Researcher: A histidine sits among arginines and hydrophobic side chains at the site on our target, a MarR family DNA-binding transcriptional regulator from Methanohalophilus.

The target sequence is: MIQDEHVHSLGAMIACLHRHNLRYLSQELEIYGIGGGQFRFLLALYHVDGIRPEELSRMLMVNRATVTRALKRLEDAGYVQRTPDPEDRRALVVNLTEEGHRMHRFIRQLSQKRSESMLAGFSEEEKTLFRNLLEKAI

The starting 63-residue minibinder is: MTLEEELKQAQEQAAGLARLIQAIEESGDDSPKMMERYAAALFQLAWLELHIEGLQDEIAEQQ

Folding the sequences together gives this model.
């Protein structure tokens, strides 16, 4: 657990919020068959659809066996499919299914709800300022 | 590699990150470079925590 009394840097505060958001989303997604071992892989596929498992392994810096097991679970849950690479029949590529795309939209809705909850203690003026400052920093 | 070996490796990696985080906190070094390393370690540990939970769930399912 990060001890907030020892950390005051902007980067550390953002990392703390990030950790809380990840845990919220992971907890909400468990009933849909997306556990902690699958969550990062599903999120990555929303940005790099049609990728080979070995490329996913390199991008996320996890071993091939872990990738294979996570993709199998996501496939069994109906969110991804693995098909032969048209450029190399010995290789597979991973794509989101229709259900995978629907889950992406649901995850975006959950993320919006989490953001609204995170800012619930702010005045409307503070919410506007906070969002504007984040946009300037991005 | 077995699931148990993967879990042990992930837990050792998390322990290493935790030691790095603690060392940075104890150093009092707030230079931009050190704060970048600190934030990176915190982000990496957050993902690693979920990975470890996933491995633990897989091992429990073998029971």

Modeller: Every structure and outcome here is computed, with nothing measured in a lab. The binder's second helix lays Phe43 against that histidine, target His18, and Trp47 and Leu50 against target Leu22, while its glutamates pair with target arginines. The first helix reaches target Thr66 and Arg69. Each design builds on the baseline, meaning the best so far.

Researcher: Is predicted binding diminished in p.Phe43Tyr/p.Glu49Gln/p.Gln62Glu?

Modeller: Yes, greatly. In the baseline, binder Phe43 rests against target Ile14, Ala15 and His18, binder Glu49 pairs with target Arg19 and Arg23, and binder Gln62 has no steady partner. Neutralising Glu49 may cost those salt bridges, but the design cannot be placed reliably, so its contacts are unknown.

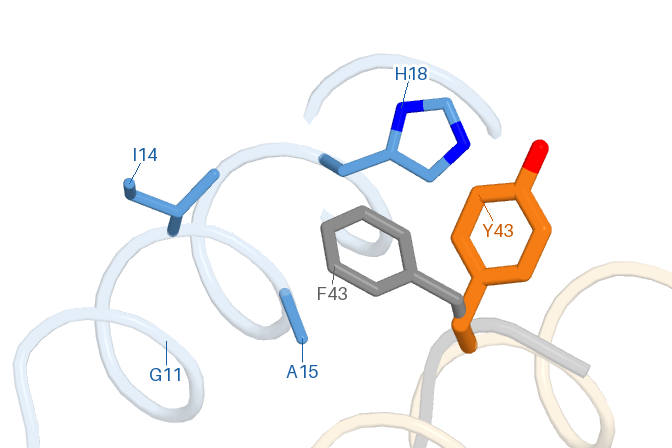
Binder p.Phe43Tyr beside target Ile14, Ala15 and His18, with the old side chain gray, the new one orange and target residues blue. Throughout, dashed lines are the polar contacts of just the one model drawn; the text goes by what most predictions agree on, which may be fewer bonds.

Researcher: Does p.Ala46Tyr/p.Leu50Val/p.His51Glu make the modelled binder stick better?

Modeller: No, predicted binding is far worse, with no trustworthy placement. Binder Ala46 lies against target Arg19, Leu50 against target Leu22, Ser26 and Phe39, and His51 against target Thr66. Tyrosine may crowd its spot, while the shorter valine may leave a gap.

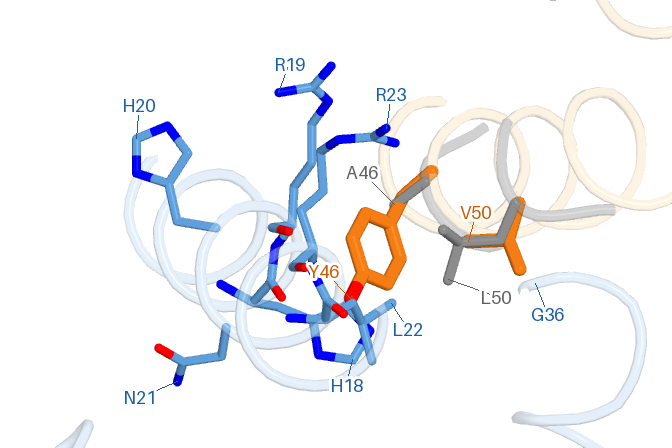
Binder p.Leu50Val/p.Ala46Tyr, overlaid on the baseline pose, near target Arg19, Leu22 and Arg23.

Researcher: Can I order p.Trp47Phe/p.His51Ser/p.Glu58Gln and expect to keep binding?

Modeller: No, predicted binding drops sharply, and the arrangement is uncertain. Binder Trp47 covers target Leu22, Arg40 and Leu43, a span phenylalanine may not match. The other edits put the contact with target Thr66 and a salt bridge to target Arg69 at risk.

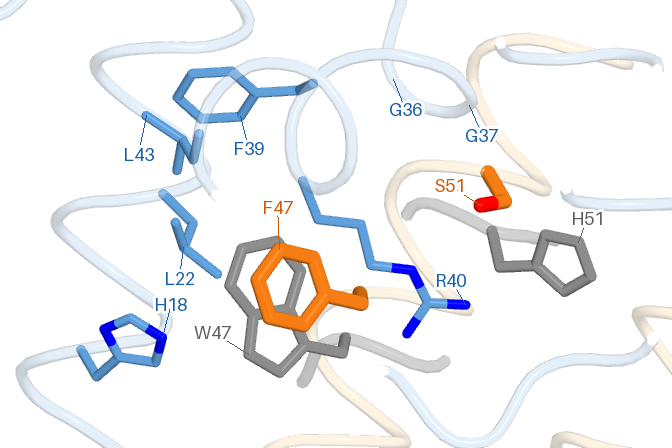
Binder p.Trp47Phe/p.His51Ser near target Leu22, Arg40 and Leu43.

Researcher: Could p.Glu6Asp/p.Glu53Lys/p.Gly54Ser give a tighter predicted hold?

Modeller: No, a looser hold is predicted, without a dependable structure. Binder Glu6 bonds to target Thr66 and Arg69, which aspartate may struggle to reach. Lysine reverses the charge paired with target Arg23, and serine adds bulk where binder Gly54 grazes target Gly36 and Gly37.

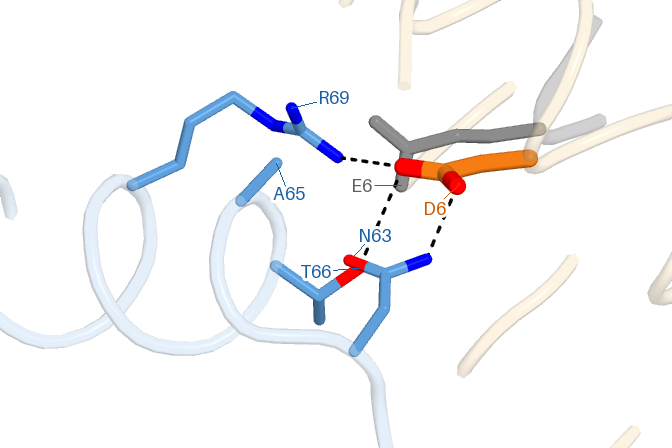
Binder p.Glu6Asp near target Thr66 and Arg69.

Researcher: Is computed binding diminished in p.Met35Thr/p.Leu50Thr/p.Glu58Asp?

Modeller: Yes, severely, and no clear placement emerges. All three side chains shorten, at contacts with target Ser9, the Leu22 patch and Arg69 respectively. Threonine also suits helices less well, which may contribute.

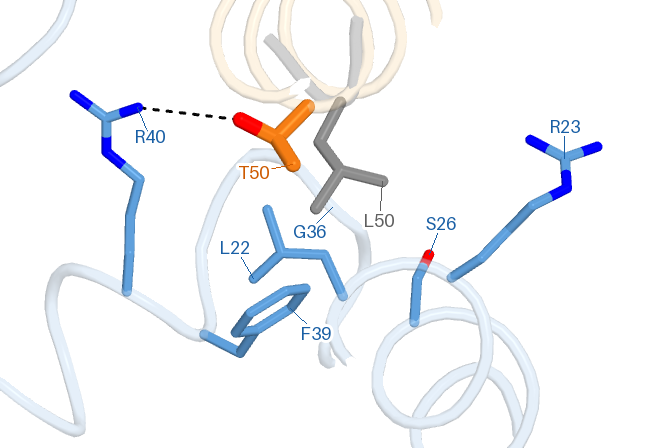
Binder p.Leu50Thr near target Leu22, Ser26 and Phe39.

Researcher: In the predictions, does p.Ala10Phe/p.Gln44Asn/p.Asp57Lys stick better?

Modeller: Yes, predicted binding improves, and this becomes the baseline. Binder Asp57 sits near the like-charged target Glu30, whereas Lys57 forms a salt bridge with it. From previously unengaged positions, binder Phe10 meets target Thr66 and Asn44 brushes target Arg40. Binder Glu58 loses target Arg69 but pairs with target Arg73. Turning repulsion into attraction plausibly helps, though no edit is isolated.

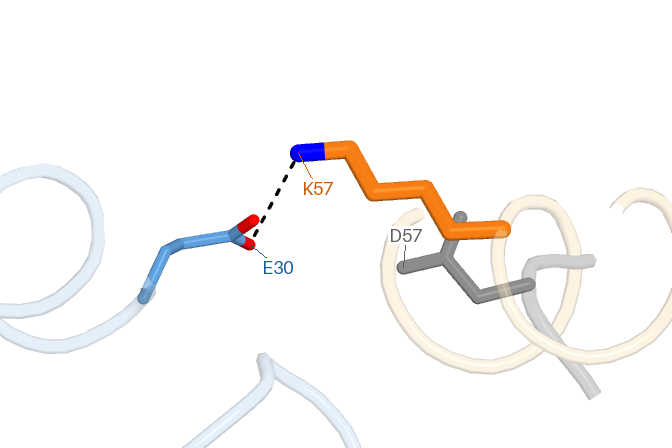
Binder p.Asp57Lys beside target Glu30.

Researcher: Can I order p.Lys57Glu/p.Glu58Asp/p.Glu61Arg without a predicted loss?

Modeller: No, binding is expected to fall steeply. Binder Glu57 now faces target Glu30 and binder Arg61 faces target Arg73, so two salt bridges become like-charge pairs, the likely cause. Binder Asp58 keeps its bridge to target Arg73 but loses the hydrogen bond to target Gln38.

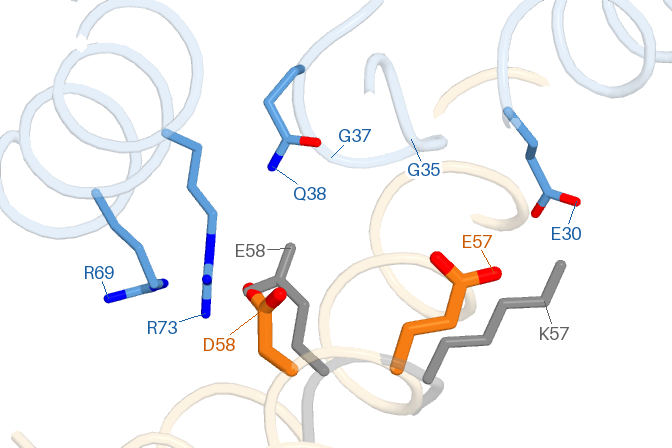
Binder p.Glu58Asp/p.Lys57Glu near target Glu30, Gln38 and Arg73.

Researcher: Could p.Met35Gln/p.Ala46Pro tighten the modelled hold?

Modeller: Yes, the predicted hold is tighter, and both edits join the baseline. Binder Gln35 hydrogen-bonds to target Ser9, which methionine only leans on. Binder Pro46 touches target Arg19 as alanine does. The new bond may help, but proline usually strains a helix, and the contacts do not explain its acceptance here.

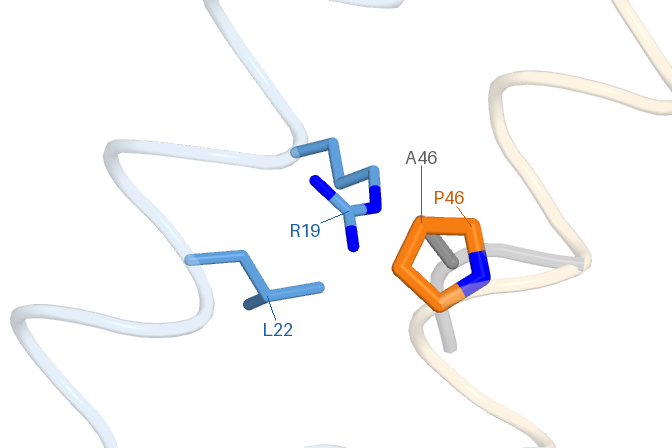
Binder p.Ala46Pro near target Arg19 and Leu22.

Researcher: Is predicted binding diminished in p.Leu3Ile/p.Leu42His/p.Glu53Arg?

Modeller: Yes, diminished. Binder Ile3 retains target Arg69, but His42 keeps only target Ala15, losing Ile2 and Ala12. Binder Arg53 puts a positive charge beside target Arg23 in place of a salt bridge, which probably hurts.

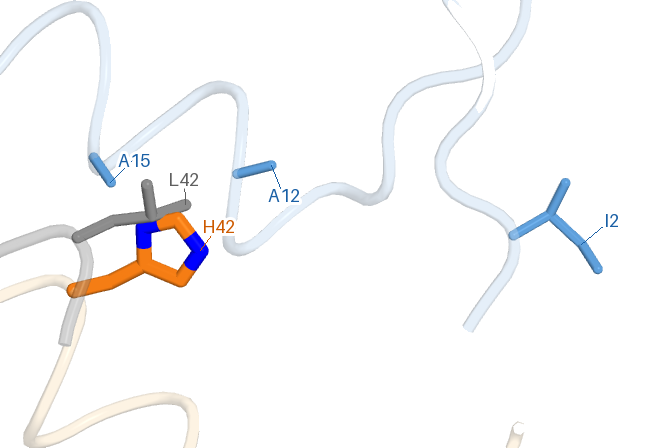
Binder p.Leu42His near target Ile2, Ala12 and Ala15.

Researcher: Does p.Phe10Lys/p.Phe43Tyr make the modelled binder stick better?

Modeller: No, predicted binding is much worse. Binder Phe10 nestles against target Val62 and Thr66, while lysine finds no steady partner. Binder Tyr43 still meets target His18, so losing the ring at position 10 seems the likelier cause.

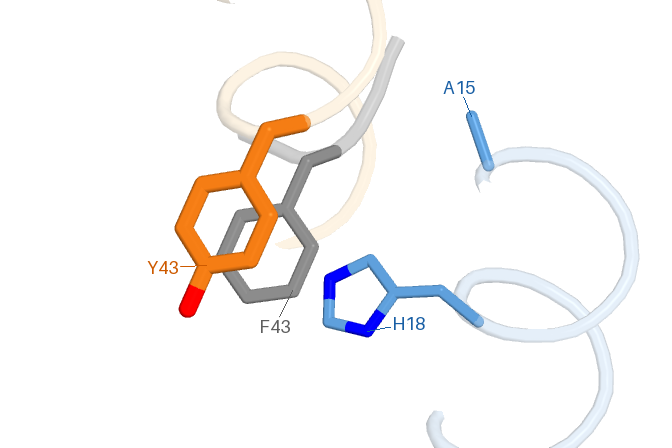
Binder p.Phe43Tyr near target Ala15 and His18.

Researcher: Can I order p.Thr2Ile/p.Phe10Tyr/p.Glu25Ile and expect binding to hold?

Modeller: No, computed binding drops sharply. Binder Tyr10 keeps target Val62 and hydrogen-bonds to target Thr66 and the Asn63 backbone. However, binder Ile2 loses a faint contact with target Arg69, binder Ile25 loses target His6, and binder Tyr38 and Leu42 leave target Ala12. The lost packing may outweigh the added bonds.

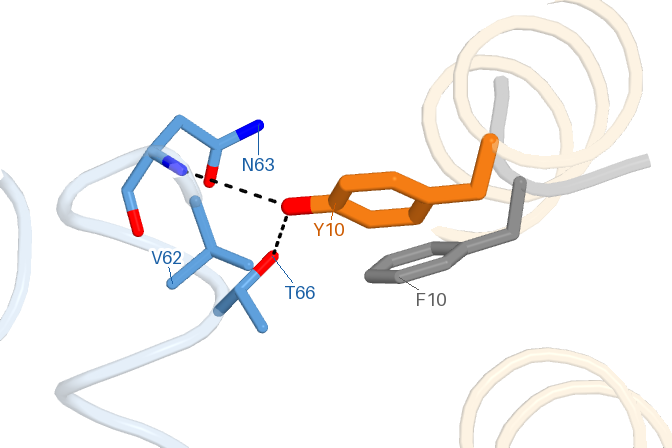
Binder p.Phe10Tyr near target Val62, Asn63 and Thr66.

Researcher: Could p.Tyr38Phe/p.Leu50Met/p.Lys57Gly give a tighter computed hold?

Modeller: No, the predicted hold loosens. Binder Phe38 leaves target Ala12, Met50 trades target Leu22 for Gly36, and Gly57 cannot bridge to target Glu30. Any of these losses could matter.

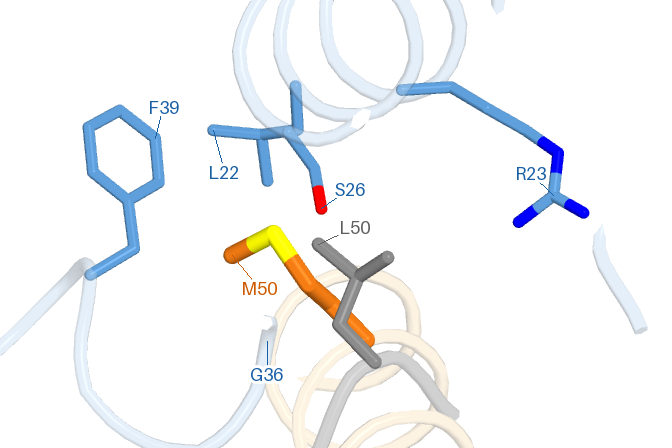
Binder p.Leu50Met near target Leu22, Gly36 and Phe39.

Researcher: Is modelled binding diminished in p.Glu53Trp/p.Glu58Asp/p.Glu61Arg?

Modeller: Yes, greatly, leaving the binder's position unresolved. In the baseline, binder Glu53 pairs with target Arg23, and Glu58 and Glu61 with target Arg73. Removing two acids and shortening the third probably spoils that charge match.

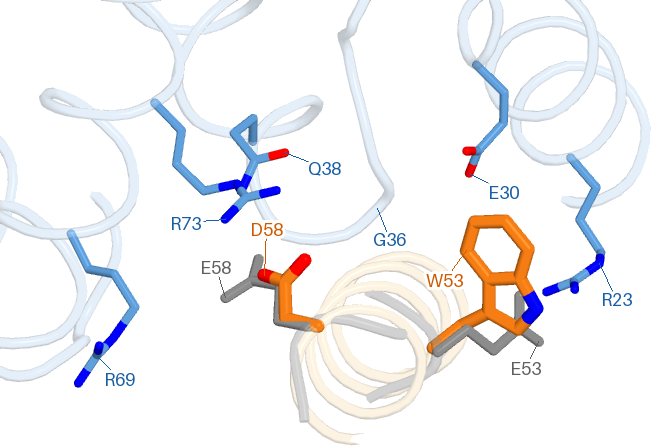
Binder p.Glu58Asp/p.Glu53Trp, overlaid on the baseline pose, near target Arg23, Gln38 and Arg73.

Researcher: Is p.Glu6Leu/p.Phe43His/p.Trp47Ile expected to stick better?

Modeller: No, predicted binding is far worse, and the new contacts are unclear. Leucine cannot make binder Glu6's polar bonds, histidine changes the ring against target His18, and isoleucine is unlikely to cover target Leu22, Phe39, Arg40 and Leu43 as binder Trp47 does.

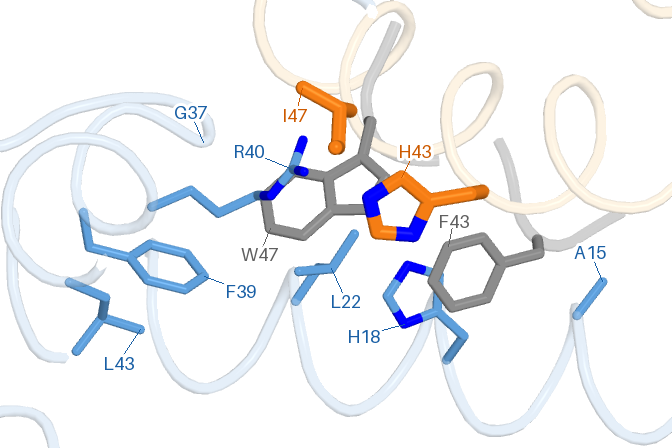
Binder p.Trp47Ile/p.Phe43His near target His18, Leu22 and Arg40.

Researcher: Can I order p.Met1Asn/p.Glu6Ala without a predicted loss?

Modeller: No, a large drop is predicted, with no reliable complex. Binder Met1 bonds to target Arg69 through backbone, which asparagine could in principle preserve. Alanine cannot replace binder Glu6's hydrogen bond to target Thr66 or salt bridge to Arg69, making it the stronger suspect.

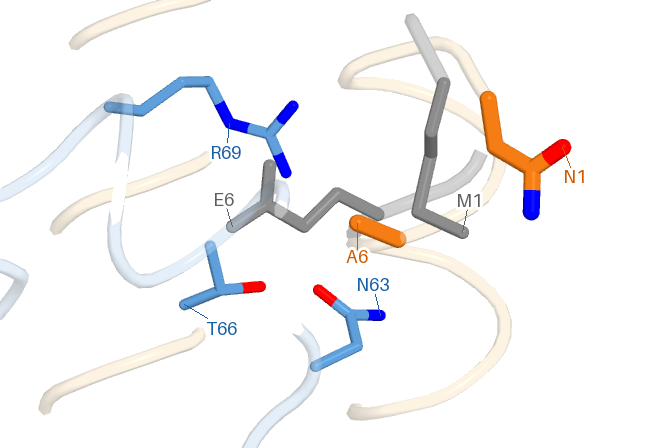
Binder p.Glu6Ala/p.Met1Asn near target Thr66 and Arg69.

Researcher: Could p.Gln13Lys/p.Leu42Ala/p.Phe43Tyr tighten the predicted hold?

Modeller: Yes, the modelled hold tightens, giving a new baseline. Binder Lys13 hydrogen-bonds to the backbone of target Met61, where glutamine has no steady contact. Binder Ala42 gives up leucine's packing and only skims target Ala15 and His18. Binder Tyr43 keeps its packing with target His18 and adds a backbone hydrogen bond, and binder Pro46 now touches that histidine too. Alanine may let the helix settle differently. Tyr43 also appears in two much poorer designs, so it cannot simply take the credit.

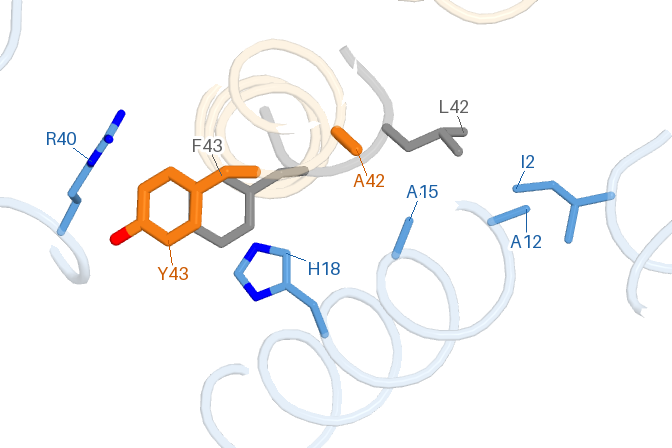
Binder p.Phe43Tyr/p.Leu42Ala near target Ala12, Ala15 and His18.

Researcher: Is predicted binding diminished in p.Glu25Phe/p.Tyr43Asn?

Modeller: Yes, diminished. Binder Asn43 hydrogen-bonds to target His18 but loses the ring's packing, and Phe25 loses a faint contact with target Ala12. This suggests the histidine is better served by an aromatic neighbour than by polar bonds alone.

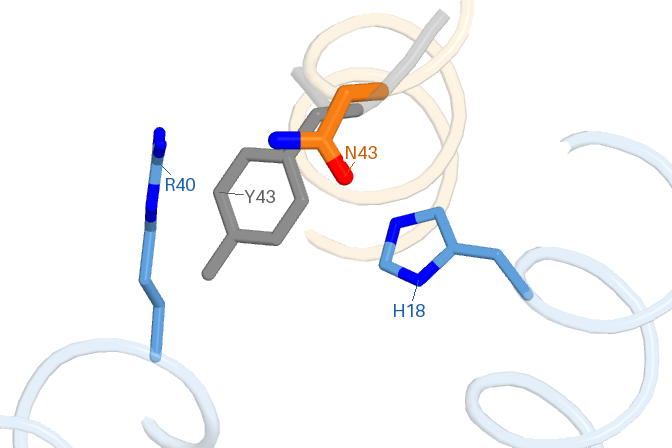
Binder p.Tyr43Asn near target His18 and Arg40.

Researcher: Which design is best overall?

Modeller: The one carrying p.Ala10Phe/p.Gln13Lys/p.Met35Gln/p.Leu42Ala/p.Phe43Tyr/p.Gln44Asn/p.Ala46Pro/p.Asp57Lys. It is predicted to bind far better than the start, with a confidently modelled interface.

Its sequence is: MTLEEELKQFQEKAAGLARLIQAIEESGDDSPKMQERYAAAAYNLPWLELHIEGLQKEIAEQQ

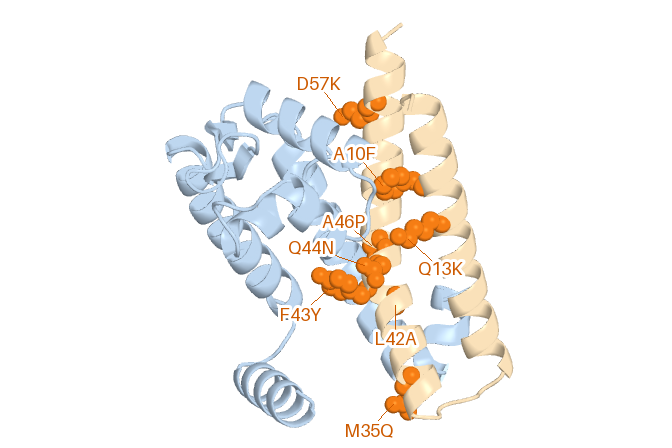
The final complex, with the target pale blue, the binder pale orange and side chains that differ from the start as orange spheres.

Researcher: What does this target want from a binder?

Modeller: The predictions favor a hydrophobic centre, with binder Trp47 and Leu50 around target Leu22 and an aromatic residue at binder position 43 against target His18. On the first helix, they favor Phe10 against target Val62 and Thr66, Glu6 reaching target Thr66 and Arg69, and Lys13 at the backbone of target Met61.

They also favor complementary charges: binder Glu49 for target Arg19, Glu53 for target Arg23, Glu58 and Glu61 for target Arg73, and Lys57 for target Glu30. They argue against facing like charges, shortening those glutamates, shrinking binder Trp47 or Leu50, and trading aromatic packing for hydrogen bonds. Because every design combines edits, each preference remains an inference.